Biochemist: The target is a MoaD/ThiS family protein from Tissierellia: MIIKISKVFLYNSDLKGVIELEIKDNTTVNDVIKLLSLDNTDYAMFFINDKIAGKSDMLKNEDTLTILPICDGG

The starting antibody Fv, numbered sequentially along each chain, is: VH: EVQLVESGGGLVKPGGSLKLSCAASGFDFDFFKMSWVRQSPEKRLEWVATIRQSGRKKYYPDSVKGRFTISRDNAKNTLYLQMSSLRSDDTAIYYCTRNYIGSNRFEYWGQGTILTVSS VL: DIVVTQSPKFMSTSAGDRVSITCKARQDIDDDLNWYQQKPGQSPKLLIYRASNRHTGVPDRFTGSGSGTDFTLTISSVQSEDVADYFCQQDYSELATFGAGTKLELK

Here is the predicted structure of the unmutated complex.
């Protein structure tokens, strides 16, 4: 799967903004957040293939997960 | 704690075959690319294989391509390296490594297992 | 293959000295260069990643710098426990490559 992450969540991380990852069955958005050790995701929006998603939503290897800040007015 | 334990090294004659194993624990094995890196008697480091999480995609340098096969058993948390057509310049310490997510950074290393290829 | 060339091959220094090791990539690799330390009788361990970031537990005296093609590992005040081999490694392509190594000894 492909993971696209806003720079806001990468401030103290060595991750690139786009990551290719293979996942197992029943992997959730929250599992990926924990795996990548992302901070401050309480104010993040999650999108699976451009559709709004939550931390408990399941992922497939063909999915793209996009992680953006809630801050729209910015 | 992340642990990687290699085994299966030994003495082999030129042209022979040997299979190395690496037992992994302390992390979700299925989520990580895994690699083998070897160190020659002259202490030079050489990456020799990487396998993606599902085991479908594998990468090798030209020095071992066609002779070495990396594989994984995700149910057993075990990484393997099947080596064939061995040559004296394959003599090295072979390390099992875990790649950092999304990269080819070798974040954790085992203690290594020794392969000697000699007449 | 992306060749990385490391120098010097050997360095003898005194405790408290400042030392630098260089790594040159044959092409632009952004900041995708890692440094590894291997103490006598031990496995390599990650020291610096993405050119300048210290791995967990690495002392502040280790500093990585550079981008593009030219990279440097600096030890600001060498300690006795820093006697080791040091290797750079490019992380830019799937075909990882290492520098030839630098042996650091104390006089």
């Amino acid at each position: 799967m492909i993971i696209k992450i806003s720079k806001v969540f990468l401030y103290n991380s060595d991750l690139k903004g786009v990551i290719e990852l293979e996942i197992k069955d029943n992997t959730t958005v929250n599992d990926v957040i924990k795996l990548l050790s992302l901070d401050n995701t309480d104010y993040a929006m999650f999108f699976i293939n451009d559709k709004i998603a939550g931390k408990s939503d399941m992922l497939k290897n063909e999915d793209t997960l996009t992680i953006l800040p809630i801050c729209d007015g910015g | 704690e992340v642990q990687l334990v290699e085994s299966g090294g030994g003495l082999v004659k030129p042209g022979g075959s040997l299979k190395l194993s690496c037992a992994a624990s302390g992390f979700d094995f299925d989520f990580f690319k895994m690699s083998w890196v070897r160190q020659s008697p002259e202490k030079r480091l050489e990456w020799v294989a990487t396998i993606r999480q599902s085991g479908r995609k594998k990468y090798y340098p030209d020095s071992v391509k066609g002779r070495f096969t990396i594989s994984r058993d995700n149910a057993k948390n075990t990484l393997y390296l099947q080596m064939s057509s061995l040559r004296s310049d394959d003599t090295a310490i072979y390390y099992c490594t875990r790649n950092y997510i999304g990269s080819n950074r070798f974040e954790y290393w085992g203690q290594g297992t020794i392969l000697t290829v000699s007449s | 293959d992306i060749v990385v060339t490391q120098s010097p091959k050997f360095m003898s220094t005194s405790a408290g000295d400042r030392v630098s090791i260089t790594c040159k990539a044959r092409q632009d690799i952004d900041d995708d260069l890692n440094w590894y330390q291997q103490k006598p009788g031990q496995s390599p361990k990650l020291l610096i990643y993405r050119a300048s970031n210290r791995h967990t537990g690495v002392p502040d005296r280790f500093t990585g710098s550079g981008s593009g093609t030219d990279f440097t590992l600096t030890i600001s005040s060498v300690q006795s426990e820093d006697v080791a081999d040091y290797f750079c490694q490019q992380d830019y392509s799937e075909l990882a490559t290492f520098g030839a190594g630098t042996k650091l000894e104390l006089k």

Structural biologist: All the structures here, and all verdicts on binding, are computed rather than measured.

Biochemist: The first trial changes heavy-chain lysine 57 to threonine, isoleucine 101 to valine and arginine 105 to leucine. Lys57 has no stable contact, Ile101 rests against target Leu35 and Leu36, and Arg105 forms a salt bridge with target Asp14. Is recognition compromised?

Structural biologist: Yes, it is predicted to be, and no reliable binding pose emerges. Losing both hydrophobic bulk and a charge pair could explain that. The starting design remains the parent.

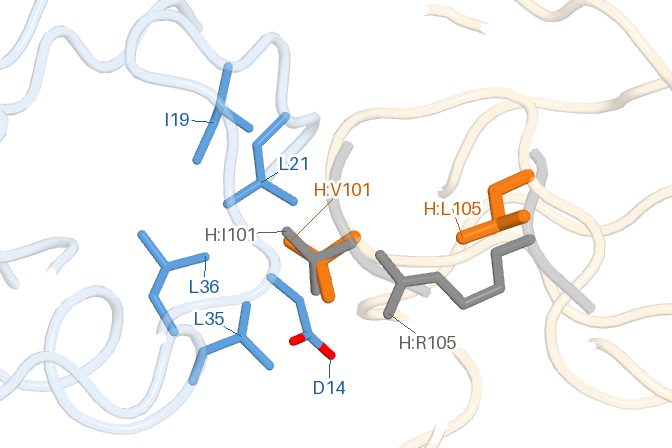
Heavy-chain Val101 and Leu105 are shown with target Asp14, Leu35 and Leu36, with old side chains gray, new ones orange and target residues blue. Dashes in these pictures mark polar contacts in a single prediction; the discussion ignores those that don't recur across predictions.

Biochemist: Heavy-chain Ser54, in CDR-H2, hydrogen-bonds to target Glu22. Does serine 54 to glutamate diminish binding?

Structural biologist: Yes, modelled binding is diminished, and the pose is uncertain. A carboxylate beside Glu22 probably brings repulsion.

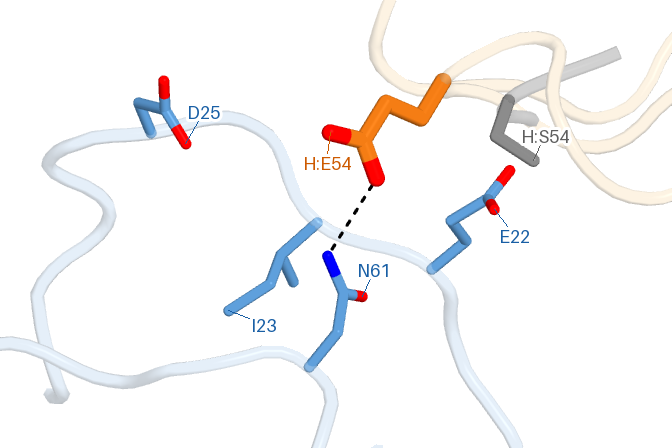
Heavy-chain serine 54 to glutamate is shown with target Glu22 and Ile23.

Biochemist: Next come heavy-chain aspartate 30 to glutamine, phenylalanine 32 to tyrosine and isoleucine 101 to proline. Asp30 grazes target Glu22 and Lys24, Phe32 has no lasting contact, and Ile101 meets the leucine pair. Will this bind worse?

Structural biologist: Yes, worse in the prediction, with no dependable pose. Proline may distort CDR-H3, but its effect is not isolated.

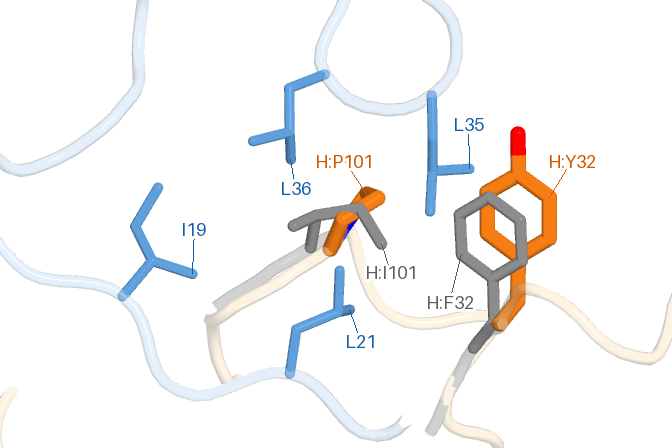
Heavy-chain Pro101 and Tyr32 are shown with target Leu35 and Leu36.

Biochemist: Heavy-chain Gln53 lies against target Glu22, with a backbone hydrogen bond to it. Does glutamine 53 to arginine damage the interface?

Structural biologist: Yes, predicted binding suffers, and the antibody cannot be placed with confidence. Despite its complementary charge, arginine may not fit where glutamine does.

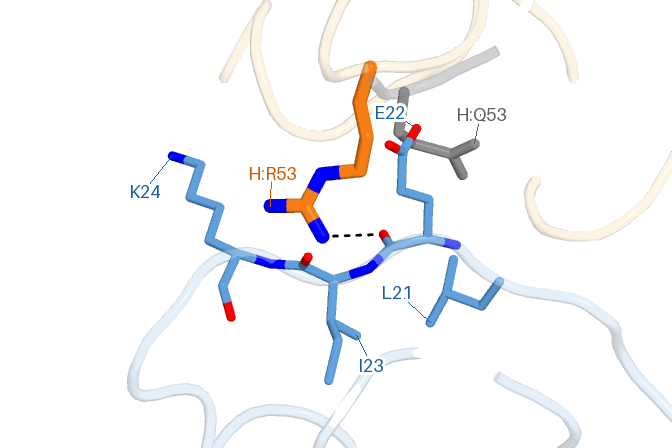
Heavy-chain glutamine 53 to arginine is shown with target Leu21 through Lys24.

Biochemist: Light-chain Arg50, in CDR-L2, leans on target Asp14 and hydrogen-bonds to its backbone. Will arginine 50 to alanine give stronger engagement?

Structural biologist: No, weaker engagement is expected, with no clear pose. Alanine presumably lacks the reach and hydrogen-bond donors that this loop needs.

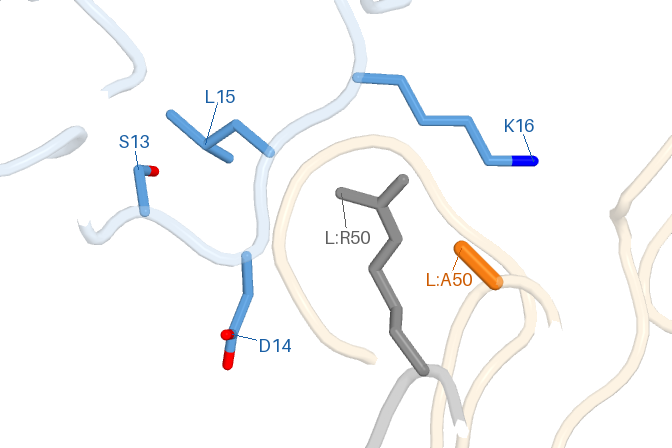
Light-chain arginine 50 to alanine is shown with target Ser13 through Lys16.

Biochemist: Take heavy-chain glutamine 53 to leucine, tyrosine 100 to histidine and isoleucine 101 to serine. Besides the Gln53 and Ile101 contacts, this involves Tyr100, which hydrogen-bonds to target Asp14 and covers it and Leu15. Up, down or flat?

Structural biologist: Down, computationally, and the pose is unresolved. Serine seems a poor partner for leucines, though any of these mutations could contribute.

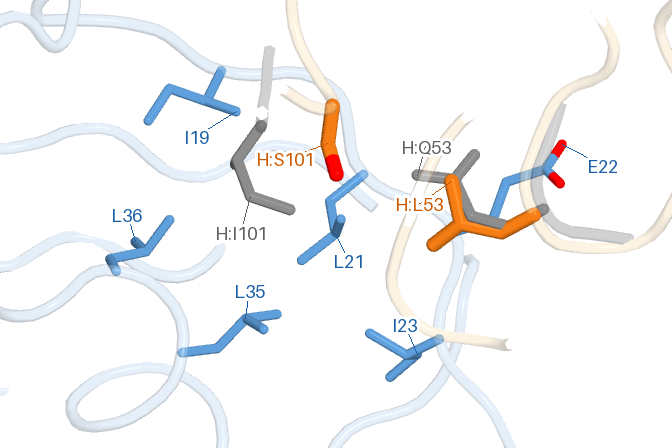
Heavy-chain Ser101 and Leu53, laid onto the parent's pose, are shown with target Glu22, Leu35 and Leu36.

Biochemist: Do heavy-chain glutamine 53 to alanine and glycine 102 to valine compromise recognition? Gln53 contacts target Glu22, while Gly102 skims Ile19 and Glu20.

Structural biologist: Yes, predicted recognition is compromised, with no trustworthy pose. Alanine may leave a gap, or valine may crowd the target strand.

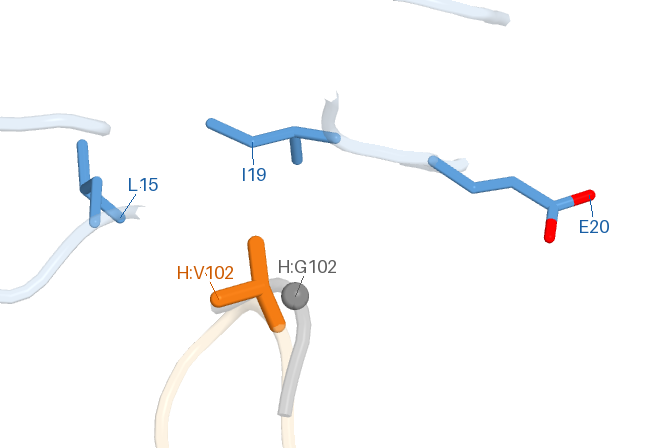
Heavy-chain glycine 102 to valine is shown with target Leu15, Ile19 and Glu20.

Biochemist: Is binding diminished by heavy-chain glutamine 53 to tyrosine, isoleucine 101 to valine and arginine 105 to leucine? The originals meet target Glu22, the leucine pair and Asp14, respectively.

Structural biologist: Yes, diminished in the model, again without a settled pose. Val101 and Leu105 also feature in the first trial, so tyrosine cannot be singled out.

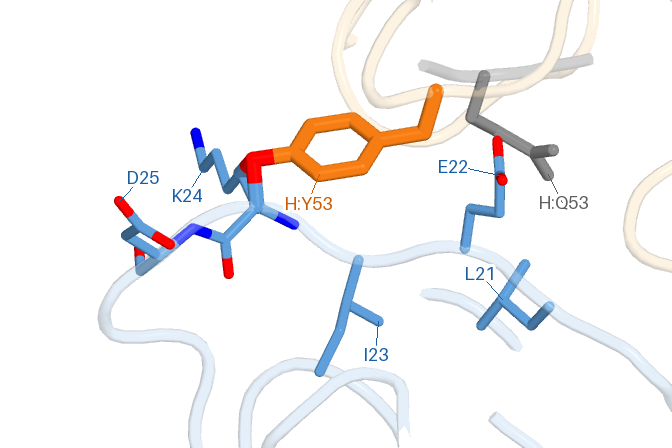
Heavy-chain glutamine 53 to tyrosine is shown with target Leu21 through Asp25.

Biochemist: Consider heavy-chain aspartate 30 to asparagine, phenylalanine 32 to methionine and serine 54 to glutamine. Asp30 is peripheral, Phe32 has no steady partner, and Ser54 bonds to target Glu22. Will this variant bind worse?

Structural biologist: Yes, it is expected to. With the pose in doubt, there are no contacts to explain why.

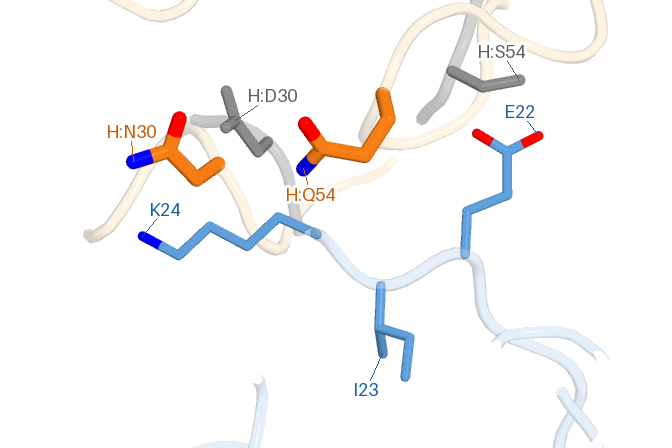
Heavy-chain Gln54 and Asn30 are shown with target Glu22, Ile23 and Lys24.

Biochemist: Now we have heavy-chain aspartate 30 to phenylalanine, phenylalanine 31 to tryptophan and serine 54 to tyrosine. Asp30 brushes target Glu22 and Lys24, Phe31 sits against Lys24 and Leu35, and Ser54 bonds to Glu22. Do these damage the interface?

Structural biologist: No, predicted binding benefits, and this becomes the parent. Phe30 lies against target Ile23 and Lys24, and Trp31 adds Ile23 to the old contacts. Tyr54 keeps the backbone hydrogen bond to Glu22, covers Glu22 and Ile23, and bonds to the Ile23 backbone.

Light-chain Asp32 also settles against target Lys16, while heavy-chain Tyr100 and light-chain Arg50 lose their hydrogen bonds to Asp14. Broad rings burying the surface around Ile23 plausibly outweigh that loss, but the mutations share the credit.

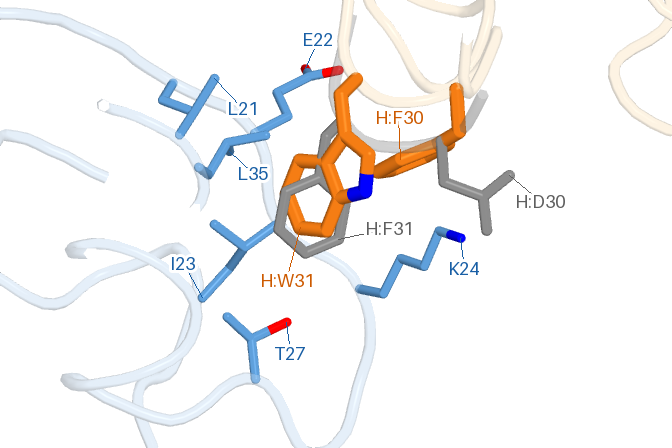
Heavy-chain Trp31 and Phe30 are shown with target Ile23, Lys24 and Leu35.

Biochemist: In this parent, heavy-chain Ile101 touches target Leu21, Leu35 and Leu36. Will isoleucine 101 to leucine engage the target more strongly?

Structural biologist: No, less strongly by prediction, so Ile101 stays. Leucine reaches only Leu35, and heavy-chain Gln53 loses a hydrogen bond to the Glu22 backbone. Since the two side chains are isomers, this patch appears to select for shape as well as hydrophobicity.

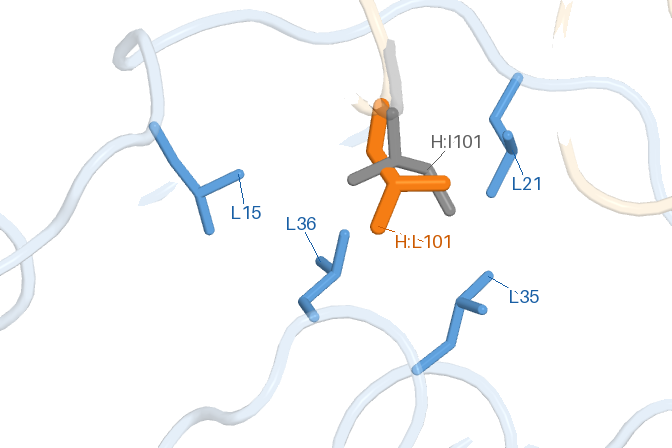
Heavy-chain isoleucine 101 to leucine is shown with target Leu21, Leu35 and Leu36.

Biochemist: What about heavy-chain aspartate 28 to asparagine, phenylalanine 30 to methionine and tryptophan 31 to phenylalanine? Asp28 now just grazes target Lys24, while the rings cover Ile23 and Lys24, with Trp31 also reaching Leu35. Up, down or flat?

Structural biologist: Sharply down in the prediction, with no credible pose. Reduced aromatic surface and a lost negative charge near Lys24 are both candidates.

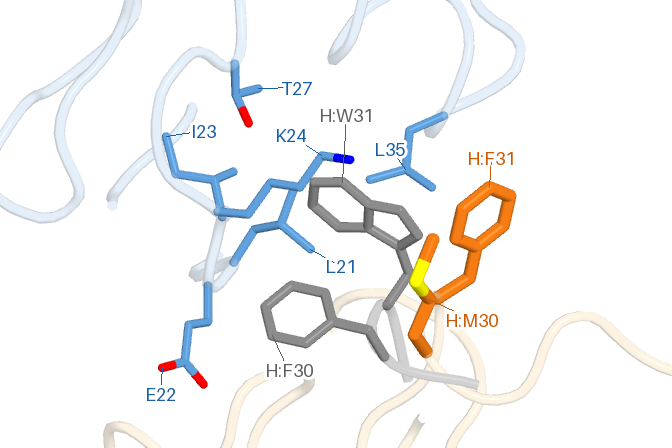
Heavy-chain Phe31 and Met30 are shown with target Ile23, Lys24 and Leu35.

Biochemist: Do heavy-chain aspartate 28 to glutamine and tryptophan 31 to leucine compromise recognition? The same contacts of Asp28 and Trp31 are involved.

Structural biologist: Yes, predicted recognition is severely compromised, and the pose is undetermined. Keeping Phe30 is not enough. I suspect the missing indole, but both these trials also remove Asp28, and neither is carried forward.

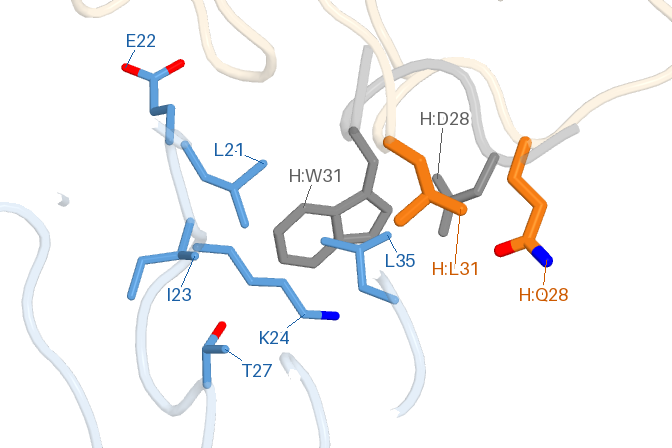
Heavy-chain Leu31 and Gln28 are shown with target Ile23, Lys24 and Leu35.

Biochemist: In heavy-chain CDR-H3, Tyr100 rests on target Asp14 and Leu15, and Glu107 sits near the similarly charged Asp14. Is binding diminished by tyrosine 100 to asparagine with glutamate 107 to lysine?

Structural biologist: No, modelled binding is enhanced, making this the parent. Asn100 hydrogen-bonds to Asp14, and Lys107 forms a salt bridge with it. Heavy-chain Trp31 gains contact with target Leu21 as Ile101 loses it. Light-chain Asp32 no longer nestles against Lys16, and light-chain Tyr49 loses a hydrogen bond to Asp14. Swapping repulsion for attraction probably helps, although neither mutation is tested alone.

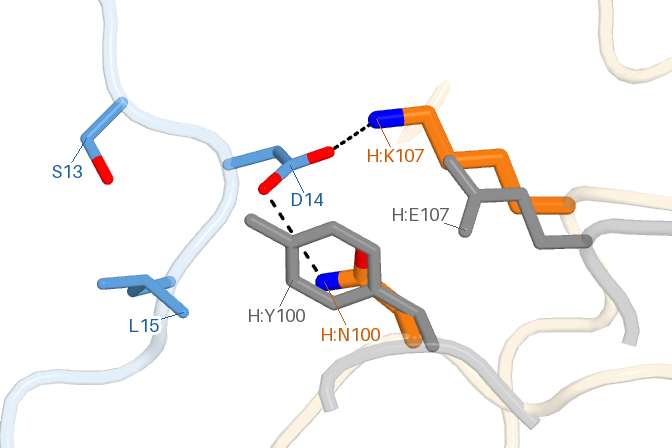
Heavy-chain Asn100 and Lys107 are shown with target Ser13, Asp14 and Leu15.

Biochemist: Light-chain Tyr49, a framework residue, lies against target Asp14. Will the tyrosine 49 to serine variant bind worse?

Structural biologist: No, it is predicted to bind better and becomes the parent. Ser49 stays against Asp14 and hydrogen-bonds to it. Heavy-chain Arg105 regains its salt bridge to Asp14 as Lys107 loses its own, and light-chain Arg50 moves against that aspartate. The smaller side chain may make room for the arginines.

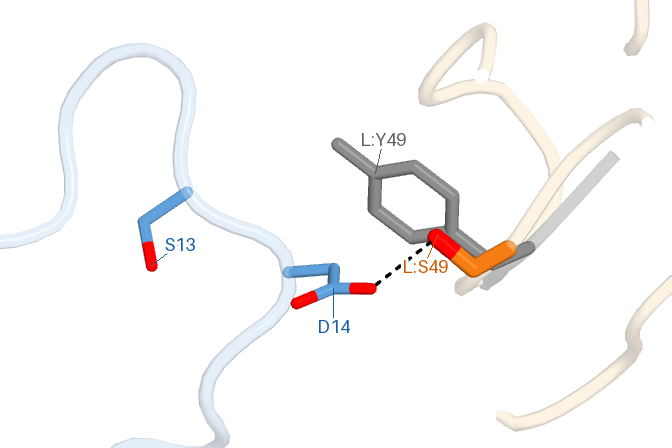
Light-chain tyrosine 49 to serine is shown with target Ser13 and Asp14.

Biochemist: Light-chain Tyr92, in CDR-L3, has only glancing contact with target Lys16. Does tyrosine 92 to aspartate damage the interface?

Structural biologist: No, predicted binding holds about level, so the parent stays. Asp92 finds no stable partner, suggesting that an opposite charge adds little unless it is positioned to pair.

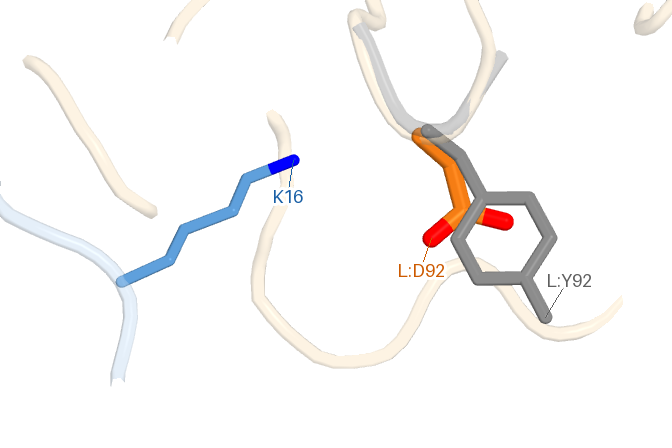
Light-chain tyrosine 92 to aspartate is shown with target Lys16.

Biochemist: Which design is best overall?

Structural biologist: The one with heavy-chain Phe30, Trp31, Tyr54, Asn100 and Lys107, plus light-chain Ser49. Its predicted binding is far better than the starting design's, and its interface is modelled with confidence: VH: EVQLVESGGGLVKPGGSLKLSCAASGFDFFWFKMSWVRQSPEKRLEWVATIRQYGRKKYYPDSVKGRFTISRDNAKNTLYLQMSSLRSDDTAIYYCTRNNIGSNRFKYWGQGTILTVSS VL: DIVVTQSPKFMSTSAGDRVSITCKARQDIDDDLNWYQQKPGQSPKLLISRASNRHTGVPDRFTGSGSGTDFTLTISSVQSEDVADYFCQQDYSELATFGAGTKLELK

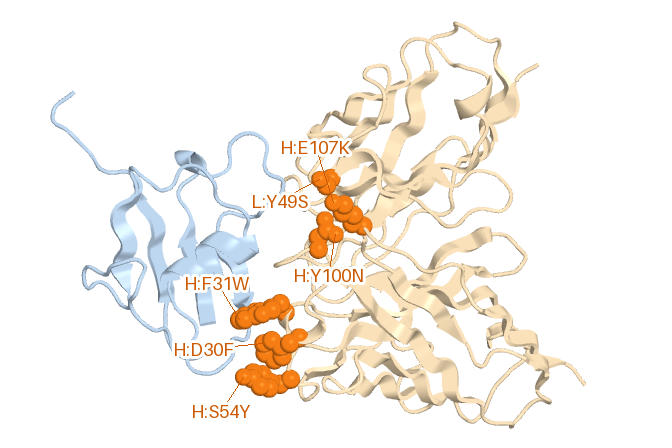
The final complex shows the target in pale blue, the binder in pale orange and side chains differing from the start as orange spheres.

Biochemist: What does this target want from a binder?

Structural biologist: The predictions favor aromatics at heavy-chain 30, 31 and 54 around target Ile23, with Trp31 extending to Lys24, Thr27 and Leu35. They favor isoleucine at heavy-chain 101 against Leu35 and Leu36, and glutamine at heavy-chain 53 along Glu22.

Target Asp14 suits positive charges and small hydrogen-bond donors: heavy-chain Arg105 with light-chain Arg50 and Ser49. Heavy-chain Asn100 and Lys107 help as a pair, though neither keeps a steady contact in the final model. Salt bridges join heavy-chain Asp28 to target Lys24, heavy-chain Arg52 to Glu20, and light-chain Asp32 to Lys16, where light-chain Asp91 adds a backbone hydrogen bond.

The predictions argue against acidic side chains at heavy-chain 54 and probably 107, shrinking Trp31 while neutralizing Asp28, truncating light-chain Arg50, and replacing heavy-chain Gln53 or Ile101, even when the substitute looks chemically reasonable.